The nanobody in this study covers a patch of a NIPSNAP domain-containing protein from a Deltaproteobacteria bacterium, where strands and a loop lie beside helices rich in aromatic side chains. The structures and binding effects described here are all computed, and none has been measured.

Target sequence: MIYFVHEFDRRLEVSDVQMIEIYRALAEGWEKAWPSNRLLGFFSRRYGLGPDPQYMAIWEMPNFAAFDEWRGQWDRVKDFMQKPEDDFHNAVVHERGRVVEKLFP

Starting nanobody: QVQLVESGGGLVQPGRSLRLSCAASGYGDSPFLMAWYRQAPGKQRELVASIRFTGSTNYADSVKGRFTISRDNGKNTVYLQMNSLKPEDTAVYYCNVDNSDYWGQGTQVTVSS

Backbone model:
């Protein structure tokens, strides 16, 4: 198993509730489009503890080949993914992503 | 170390095309997000286009329909096809990966009659 860590901040005009709804729609689309990948959790920095980014999502996938299979898939899924992707892009700044391995529980 | 090398800029007449490329080295695996920015004299650097590892793209309104971003994940290279160039597209163009603080020297695009 490998993991994809997706991090970002919401724009000032976007409420926390709106950000949650936007990411839920995005994640539902991604799980439909790429069923080998699973959202483990979507987290928000709370209680004034810790640095940016404000939001973090963790995705689980079987191996790097599952991650690599996503490239070039956009044309097949664009019809139903375009709106969730546009909504997300318009809602966030400082978006980052990285693939990581779990070293122990 | 991470290095970004932009190329393909030049002096062209309005209505012509250019293709920019950027090679990212020292990065290891494929970047999640690759993007083109531009900066005109006296202005802030602005996002022109971005492309995620999924192939999902985003464009500034001023370039939609004229510019196309693409990437070659096997080479960690991002491209910008710039059609129907206008004088207002004149700027230094920079690529960026993963919203990092690393920037290359950029490539100058000048659109003038």
């Amino acid at each position: 198993m490998i993991y994809f860590v997706h991090e970002f901040d919401r724009r000032l005009e976007v409420s926390d509730v709106q950000m949650i709804e936007i990411y839920r729609a995005l994640a539902e689309g991604w799980e439909k489009a790429w069923p080998s990948n699973r959202l483990l959790g979507f987290f928000s920095r709370r209680y004034g503890l810790g640095p940016d980014p404000q939001y973090m999502a963790i995705w689980e996938m079987p191996n790097f080949a599952a991650f690599d299979e996503w490239r070039g898939q956009w044309d097949r899924v664009k019809d139903f993914m375009q709106k969730p992707e546009d909504d997300f892009h318009n809602a966030v700044v400082h978006e980052r992503g990285r693939v990581v391995e779990k070293l122990f529980p | 170390q991470v290095q970004l090398v932009e190329s393909g800029g030049g002096l062209v007449q309005p209505g012509r095309s250019l293709r920019l490329s950027c090679a990212a080295s020292g990065y290891g695996d494929s970047p999640f997000l690759m993007a083109w920015y531009r900066q005109a004299p006296g202005k802030q650097r602005e996002l022109v286009a971005s492309i995620r590892f999924t192939g999902s793209t985003n464009y500034a309104d001023s370039v939609k329909g004229r510019f196309t971003i693409s990437r070659d994940n096997g080479k960690n290279t991002v491209y910008l096809q710039m059609n129907s160039l206008k004088p207002e597209d004149t700027a230094v163009y920079y690529c960026n990966v993963d919203n990092s603080d690393y920037w290359g020297q950029g490539t100058q695009v000048t659109v003038s009659s």

Residues are numbered sequentially along each chain, not by an antibody scheme. At the start, the binder's CDR1 loop meets the target's strands, CDR2 reaches the helices, and CDR3 hydrogen-bonds to the target's backbone. Each step makes one or more substitutions in the current lead, the best binder so far, and is judged against it.

## Step 1: R52Y

The binder's Arg52, in CDR2, forms a salt bridge with target Glu95 and a hydrogen bond with His89. Tyrosine here is predicted to weaken binding. The variant cannot be placed reliably on the target, perhaps because nothing in this design compensates for the lost charge pair.

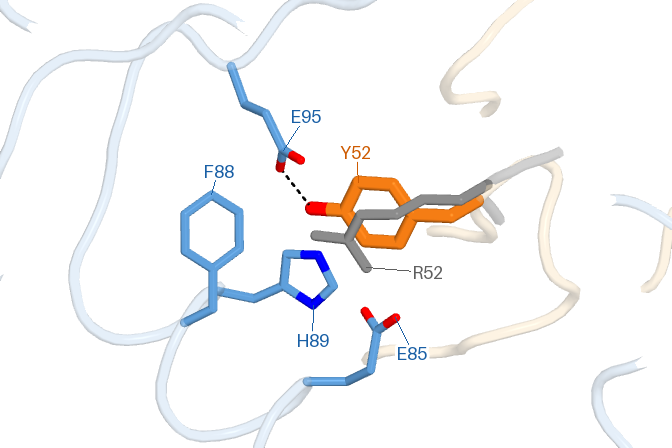
R52Y near target Glu85, Phe88, His89 and Glu95, with the old side chain gray, the new one orange and target residues blue. These views use one predicted model apiece and draw its polar contacts as dashes; the text goes by what most predictions agree on, which may be fewer bonds.

## Step 2: F32L, R52H and F53L

Alongside Arg52, two binder aromatics change: Phe32 in CDR1, which rests on target Phe4 and Glu95 to Gly97, and Phe53 in CDR2, which lies against target Phe67 and Trp70. Computed binding goes down. No dependable pose emerges, and the loss cannot be assigned to any one substitution.

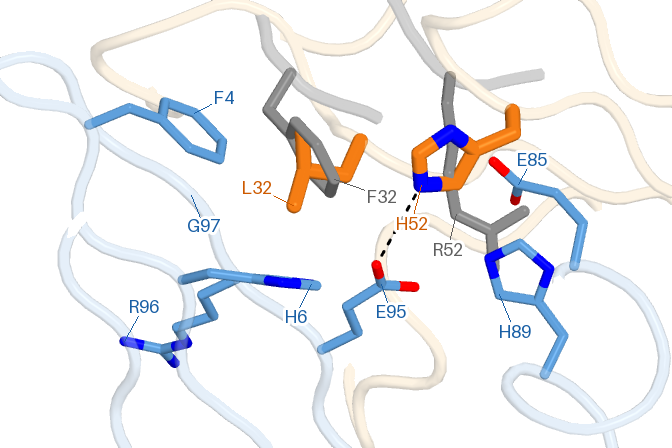
F32L and R52H, with target Phe4, His6, His89 and Glu95 among the residues shown.

## Step 3: T54G

Thr54 in the binder's CDR2 leans on target Trp34. Replacing it with glycine is expected to hurt. The pose becomes uncertain, plausibly because glycine offers the indole ring no side chain and loosens the loop.

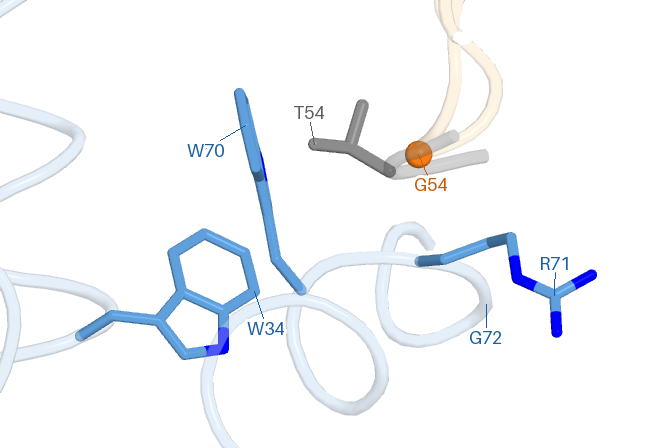
T54G beside target Trp34, Trp70, Arg71 and Gly72.

## Step 4: F53N, T54Q and N99G

The binder's Phe53 and Thr54 touch the target's helical aromatics and Trp34, while Asn99 in CDR3 hydrogen-bonds to the backbone of target Glu95. Together the substitutions are predicted to weaken binding. The model finds no clear placement; more polar side chains may suit the aromatic patch poorly, though none is tested alone.

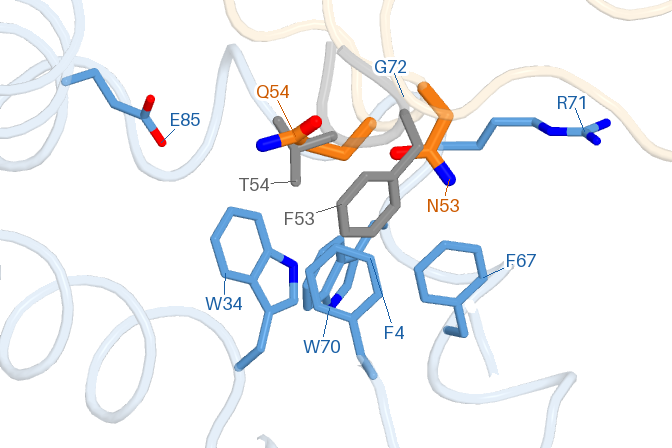
T54Q and F53N near target Trp34, Phe67 and Trp70.

## Step 5: F32V, D98G and D101E

The binder's Phe32 covers target Phe4 and Glu95 to Gly97. In CDR3, Asp98 only grazes target Arg96 and Gly97, and Asp101 has no stable partner. Computed binding goes up, and this variant becomes the current lead.

The nanobody shifts. Val32 keeps the old contacts except Gly97, Gly98 pairs backbone to backbone with target His94 and Glu95, and Glu101 hydrogen-bonds to His94. In CDR1, Tyr27, Asp29 and Ser30 gain contacts with target Arg96, Arg98 and Gly97, respectively. The earlier hydrogen bonds of binder Arg52, Ser56 and Asn99 to His89, Glu85 and Glu95 are lost. Smaller residues may let the two backbones approach more closely, but the credit belongs to the set.

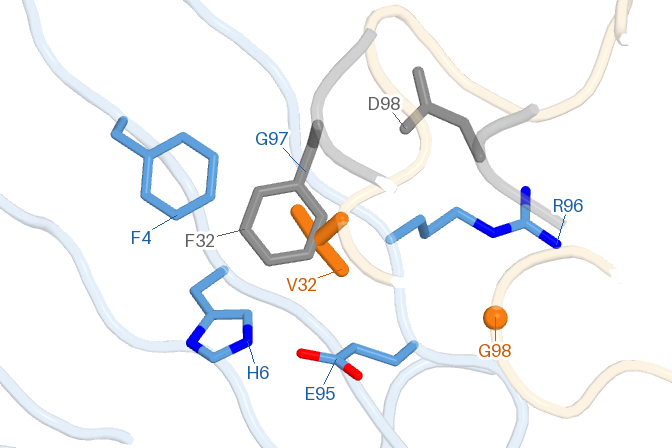
F32V and D98G with target Phe4, His6 and Glu95 to Gly97.

## Step 6: Y27N

The binder's Tyr27 now lies against target Glu95 and Arg96. With asparagine, computed binding is essentially unchanged, so the current lead stays. Asn27 makes no lasting contact, suggesting that the ring contributes little in this design.

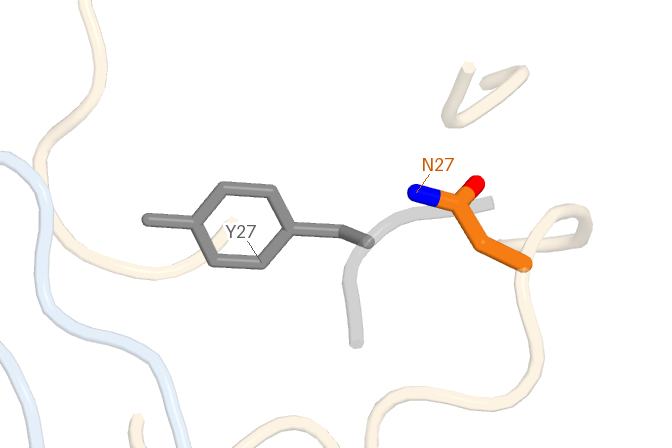
Y27N, with the old binder laid onto the new pose and no target residue close enough to draw.

## Step 7: N99F

In the current lead, Asn99 hydrogen-bonds to the backbone of target Val92, touches Val93 and pairs its own backbone with His94. Phenylalanine is predicted to weaken binding sharply. Phe99 merely brushes target Glu95, the pose moves, and CDR1 loses its contacts with target Arg96 to Arg98. A bulky ring with no hydrogen-bond donor probably cannot replace the amide against this loop.

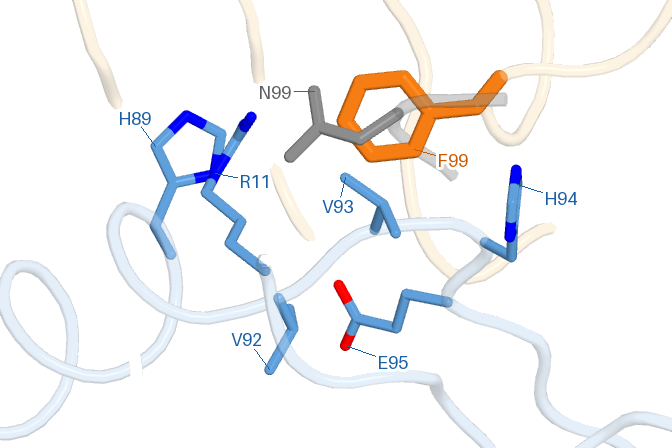
N99F beside target Arg11, His89 and Val92 to Glu95.

## Step 8: R52K and G98N

The binder's Arg52 now bridges target Glu85 and Glu95 and touches Phe88, while Gly98 pairs with the backbone of target His94 and Glu95. Computed binding drops steeply, and no reliable pose remains. Lysine keeps the charge but not arginine's shape, and asparagine may crowd the backbone pairing; either could be responsible.

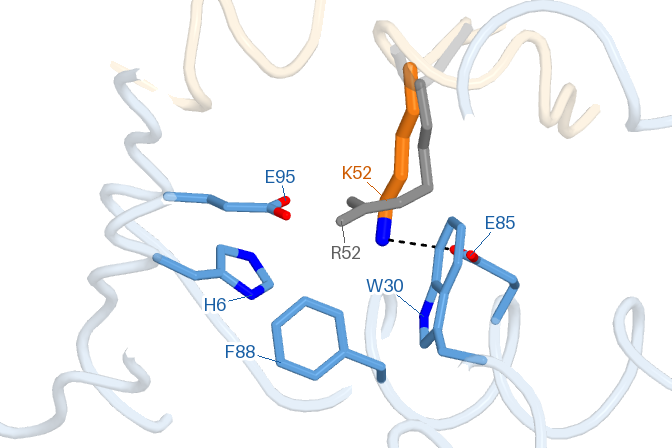
R52K near target His6, Trp30, Glu85, Phe88 and Glu95.

## Step 9: V32F, S56G and N99T

The binder's Val32 touches target Phe4, Glu95 and Arg96, Ser56 in CDR2 meets Trp74 and Glu85, and Asn99 holds the target loop. This combination is expected to hurt badly. Its placement is unresolved. The original phenylalanine may no longer fit the shifted pose, but the other two changes could also explain the loss.

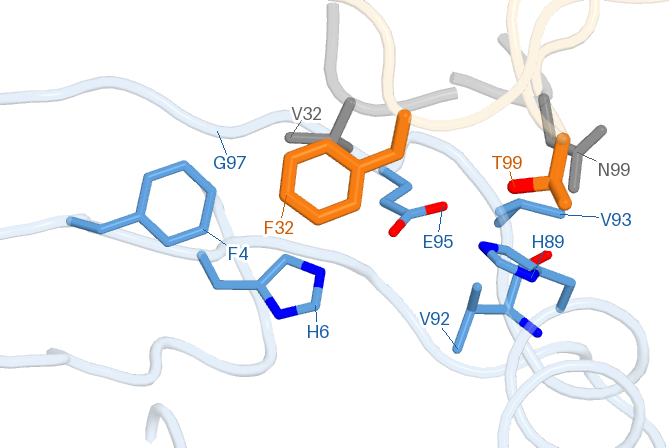
V32F and N99T near target Phe4, His6, Val92, Val93 and Glu95.

## Step 10: T54D

The binder's Thr54 now sits against target Trp30 and Trp34 and hydrogen-bonds to Glu85. Aspartate sends computed binding far down. There is no trustworthy pose to inspect, but a carboxylate would likely repel Glu85 and be costly to bury among tryptophans.

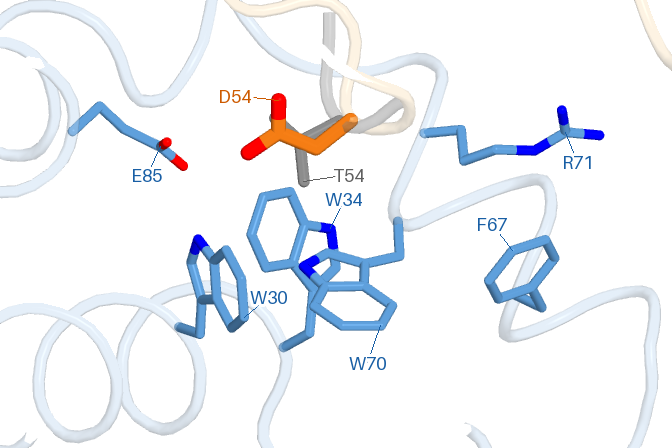
T54D near target Trp30, Trp34, Trp70 and Glu85.

## Step 11: Y27H and V32R

The binder's Tyr27 and Val32 both touch target Glu95 and Arg96, and Val32 also reaches Phe4. The pair is predicted to weaken binding greatly, leaving the pose undefined. Since position 27 tolerated asparagine, suspicion falls on Arg32, long and charged in a spot near target Phe4 and Arg96.

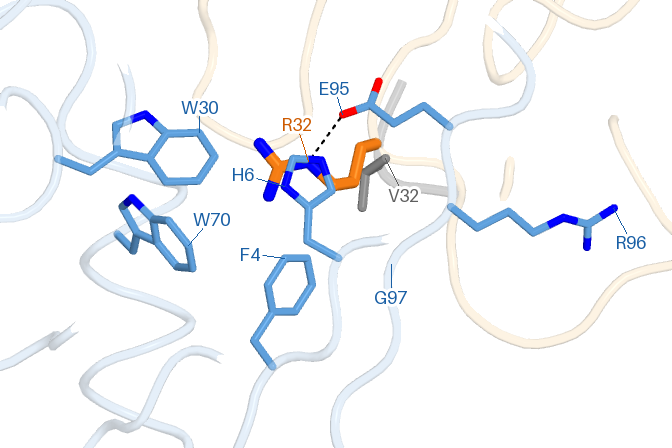
V32R with target Phe4, His6, Glu95 and Arg96 among the surrounding residues.

## Step 12: F53L

The binder's Phe53 nestles among target Phe4, Trp30 and Phe67. Leucine is expected to hurt. It keeps Phe4 and Phe67 but trades Trp30 for Trp70 and Arg71, while binder Thr54 gains Trp70 and Glu101 rests on His94. A flat ring probably fills this aromatic cluster better than a branched chain.

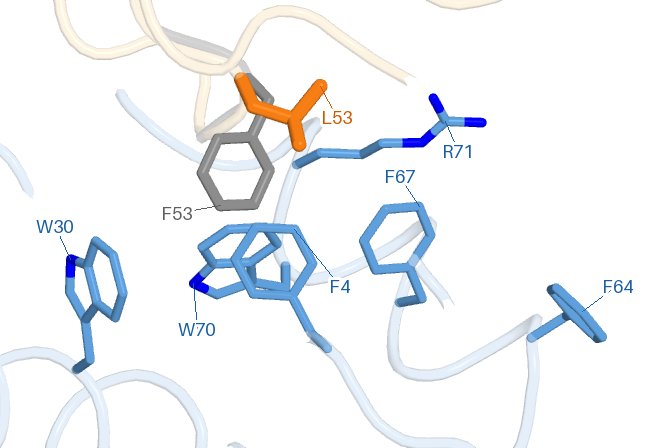
F53L among target Phe4, Trp30, Phe64, Phe67, Trp70 and Arg71.

## Step 13: P31Y

Pro31 in the binder's CDR1 has no consistent contact with the target. Tyrosine is predicted to strengthen binding and enters the current lead. Tyr31 has no consistent contact either, so contacts do not explain the gain; removing proline may free the loop's backbone.

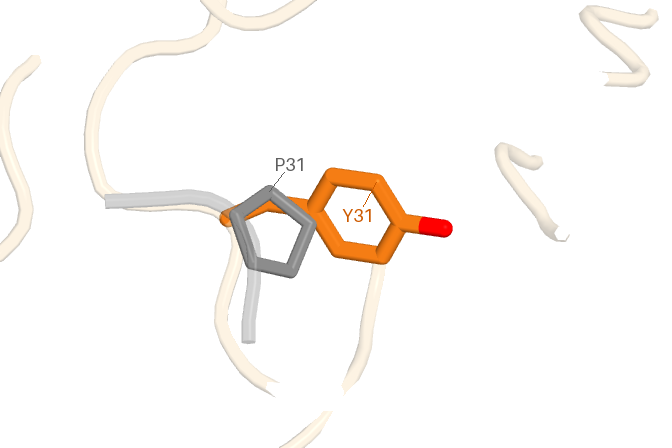
P31Y, with no target residue close enough to draw.

## Step 14: D29W and N99G

The binder's Asp29 lightly touches target Gly97 and Arg98, and Asn99 still bonds to Val92 and His94. Computed binding falls heavily, with no convincing pose. Losing the Asn99 amide is a plausible cause, though tryptophan's bulk may also matter.

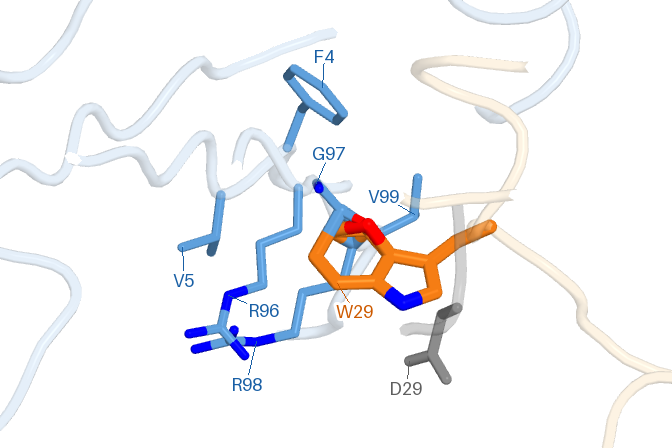
D29W near target Phe4, Val5 and Arg96 to Val99.

## Step 15: S30N and Y102K

The binder's Ser30 lies against target Gly97 and shares a backbone hydrogen bond with it; Tyr102 in CDR3 has no regular partner. The pair is expected to hurt. Asn30 only skims Gly97, Lys102 finds no partner, and binder Tyr27 loses a backbone hydrogen bond to target Arg96. CDR1 may sit less snugly on the strand.

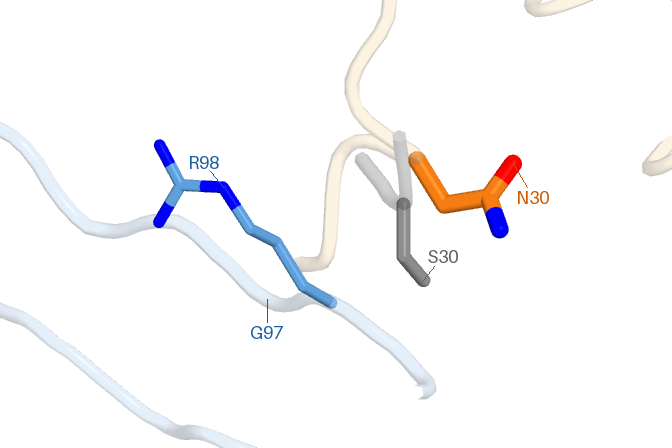
S30N beside target Gly97 and Arg98.

## Step 16: R52Y and T57K

The binder's Arg52 forms salt bridges with target Glu85 and Glu95 and touches Phe88, while Thr57 in CDR2 just reaches Gln82. Computed binding rises, and both substitutions join the current lead.

Tyr52 hydrogen-bonds to target His6 and Glu95 and lies against Trp30, Glu85 and His89; Lys57 remains marginal at Gln82. Binder Tyr31 now meets target Phe4 and Phe67, and Asp29 meets Gly97, while Val32 loses Phe4 and Glu101 its bond to His94. R52Y alone was predicted to hurt the starting design, so the altered pose, Tyr31 or Lys57 may be what lets the ring fit.

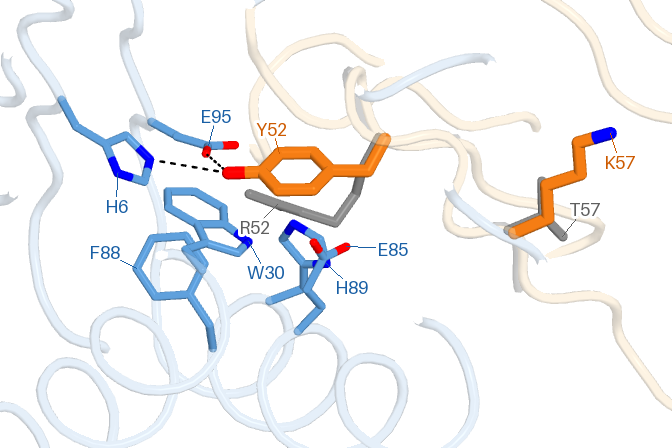
R52Y and T57K with target His6, Trp30, Glu85, Phe88, His89 and Glu95.

## Step 17: S30G and S100K

The binder's Ser30 and, in CDR3, Ser100 make only glancing contact with target Gly97 and His94, respectively. Changing both is predicted to weaken binding severely.

Gly30 gains a backbone bond to Gly97, binder Val32 regains Phe4, and Glu101 engages His94 and Arg96. However, Lys100 lands near target Arg11, and binder Tyr27, Asp29 and Tyr31 lose contacts with Glu95, Gly97 and Phe4. Repulsion between the positive charges is a likely contributor.

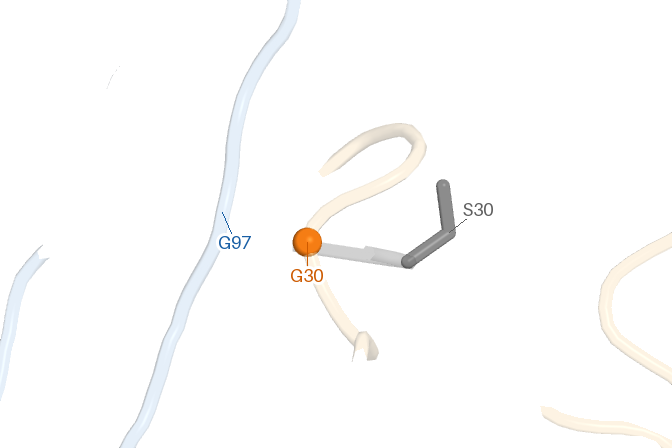
S30G next to target Gly97.

## What this target wants

The best design is the lead from step 16, carrying P31Y, F32V, R52Y, T57K, D98G and D101E. Its computed binding is far stronger than the start's, and its modelled interface is confident.

Final nanobody: QVQLVESGGGLVQPGRSLRLSCAASGYGDSYVLMAWYRQAPGKQRELVASIYFTGSKNYADSVKGRFTISRDNGKNTVYLQMNSLKPEDTAVYYCNVGNSEYWGQGTQVTVSS

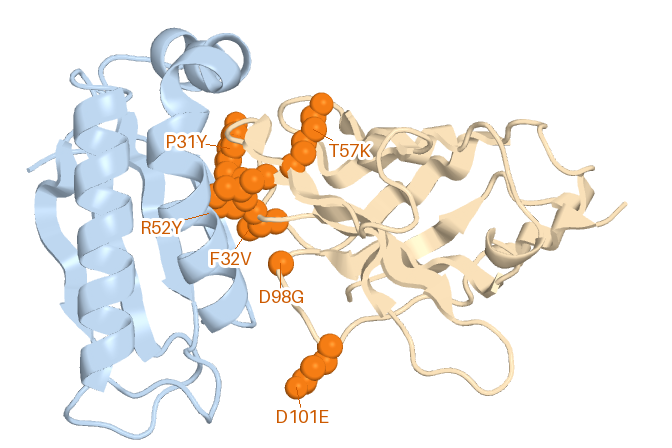
The final complex, target pale blue and binder pale orange, with side chains that differ from the start as orange spheres.

The predictions favor a binder that follows the target's backbone from Val92 to Gly97, using Gly98 and the small polar amide of Asn99. In CDR1 they favor compact Val32, Tyr31 against target Phe4 and Phe67, and Asp29 paired with target Arg98, while position 27 appears more forgiving.

On the helical side, they favor an aromatic ring at binder position 53 and a small, neutral threonine at 54, between the target's tryptophans and Glu85. Tyr52 joins ring contacts to hydrogen bonds with target His6 and Glu95, but is favored only alongside the other substitutions.

The predictions argue against an acid or glycine at binder position 54, leucine at 53 and a bulky ring at 99. Less certainly, since these came with other changes, they also disfavor large residues at 32 in the shifted pose and a positive charge at 100, near target Arg11.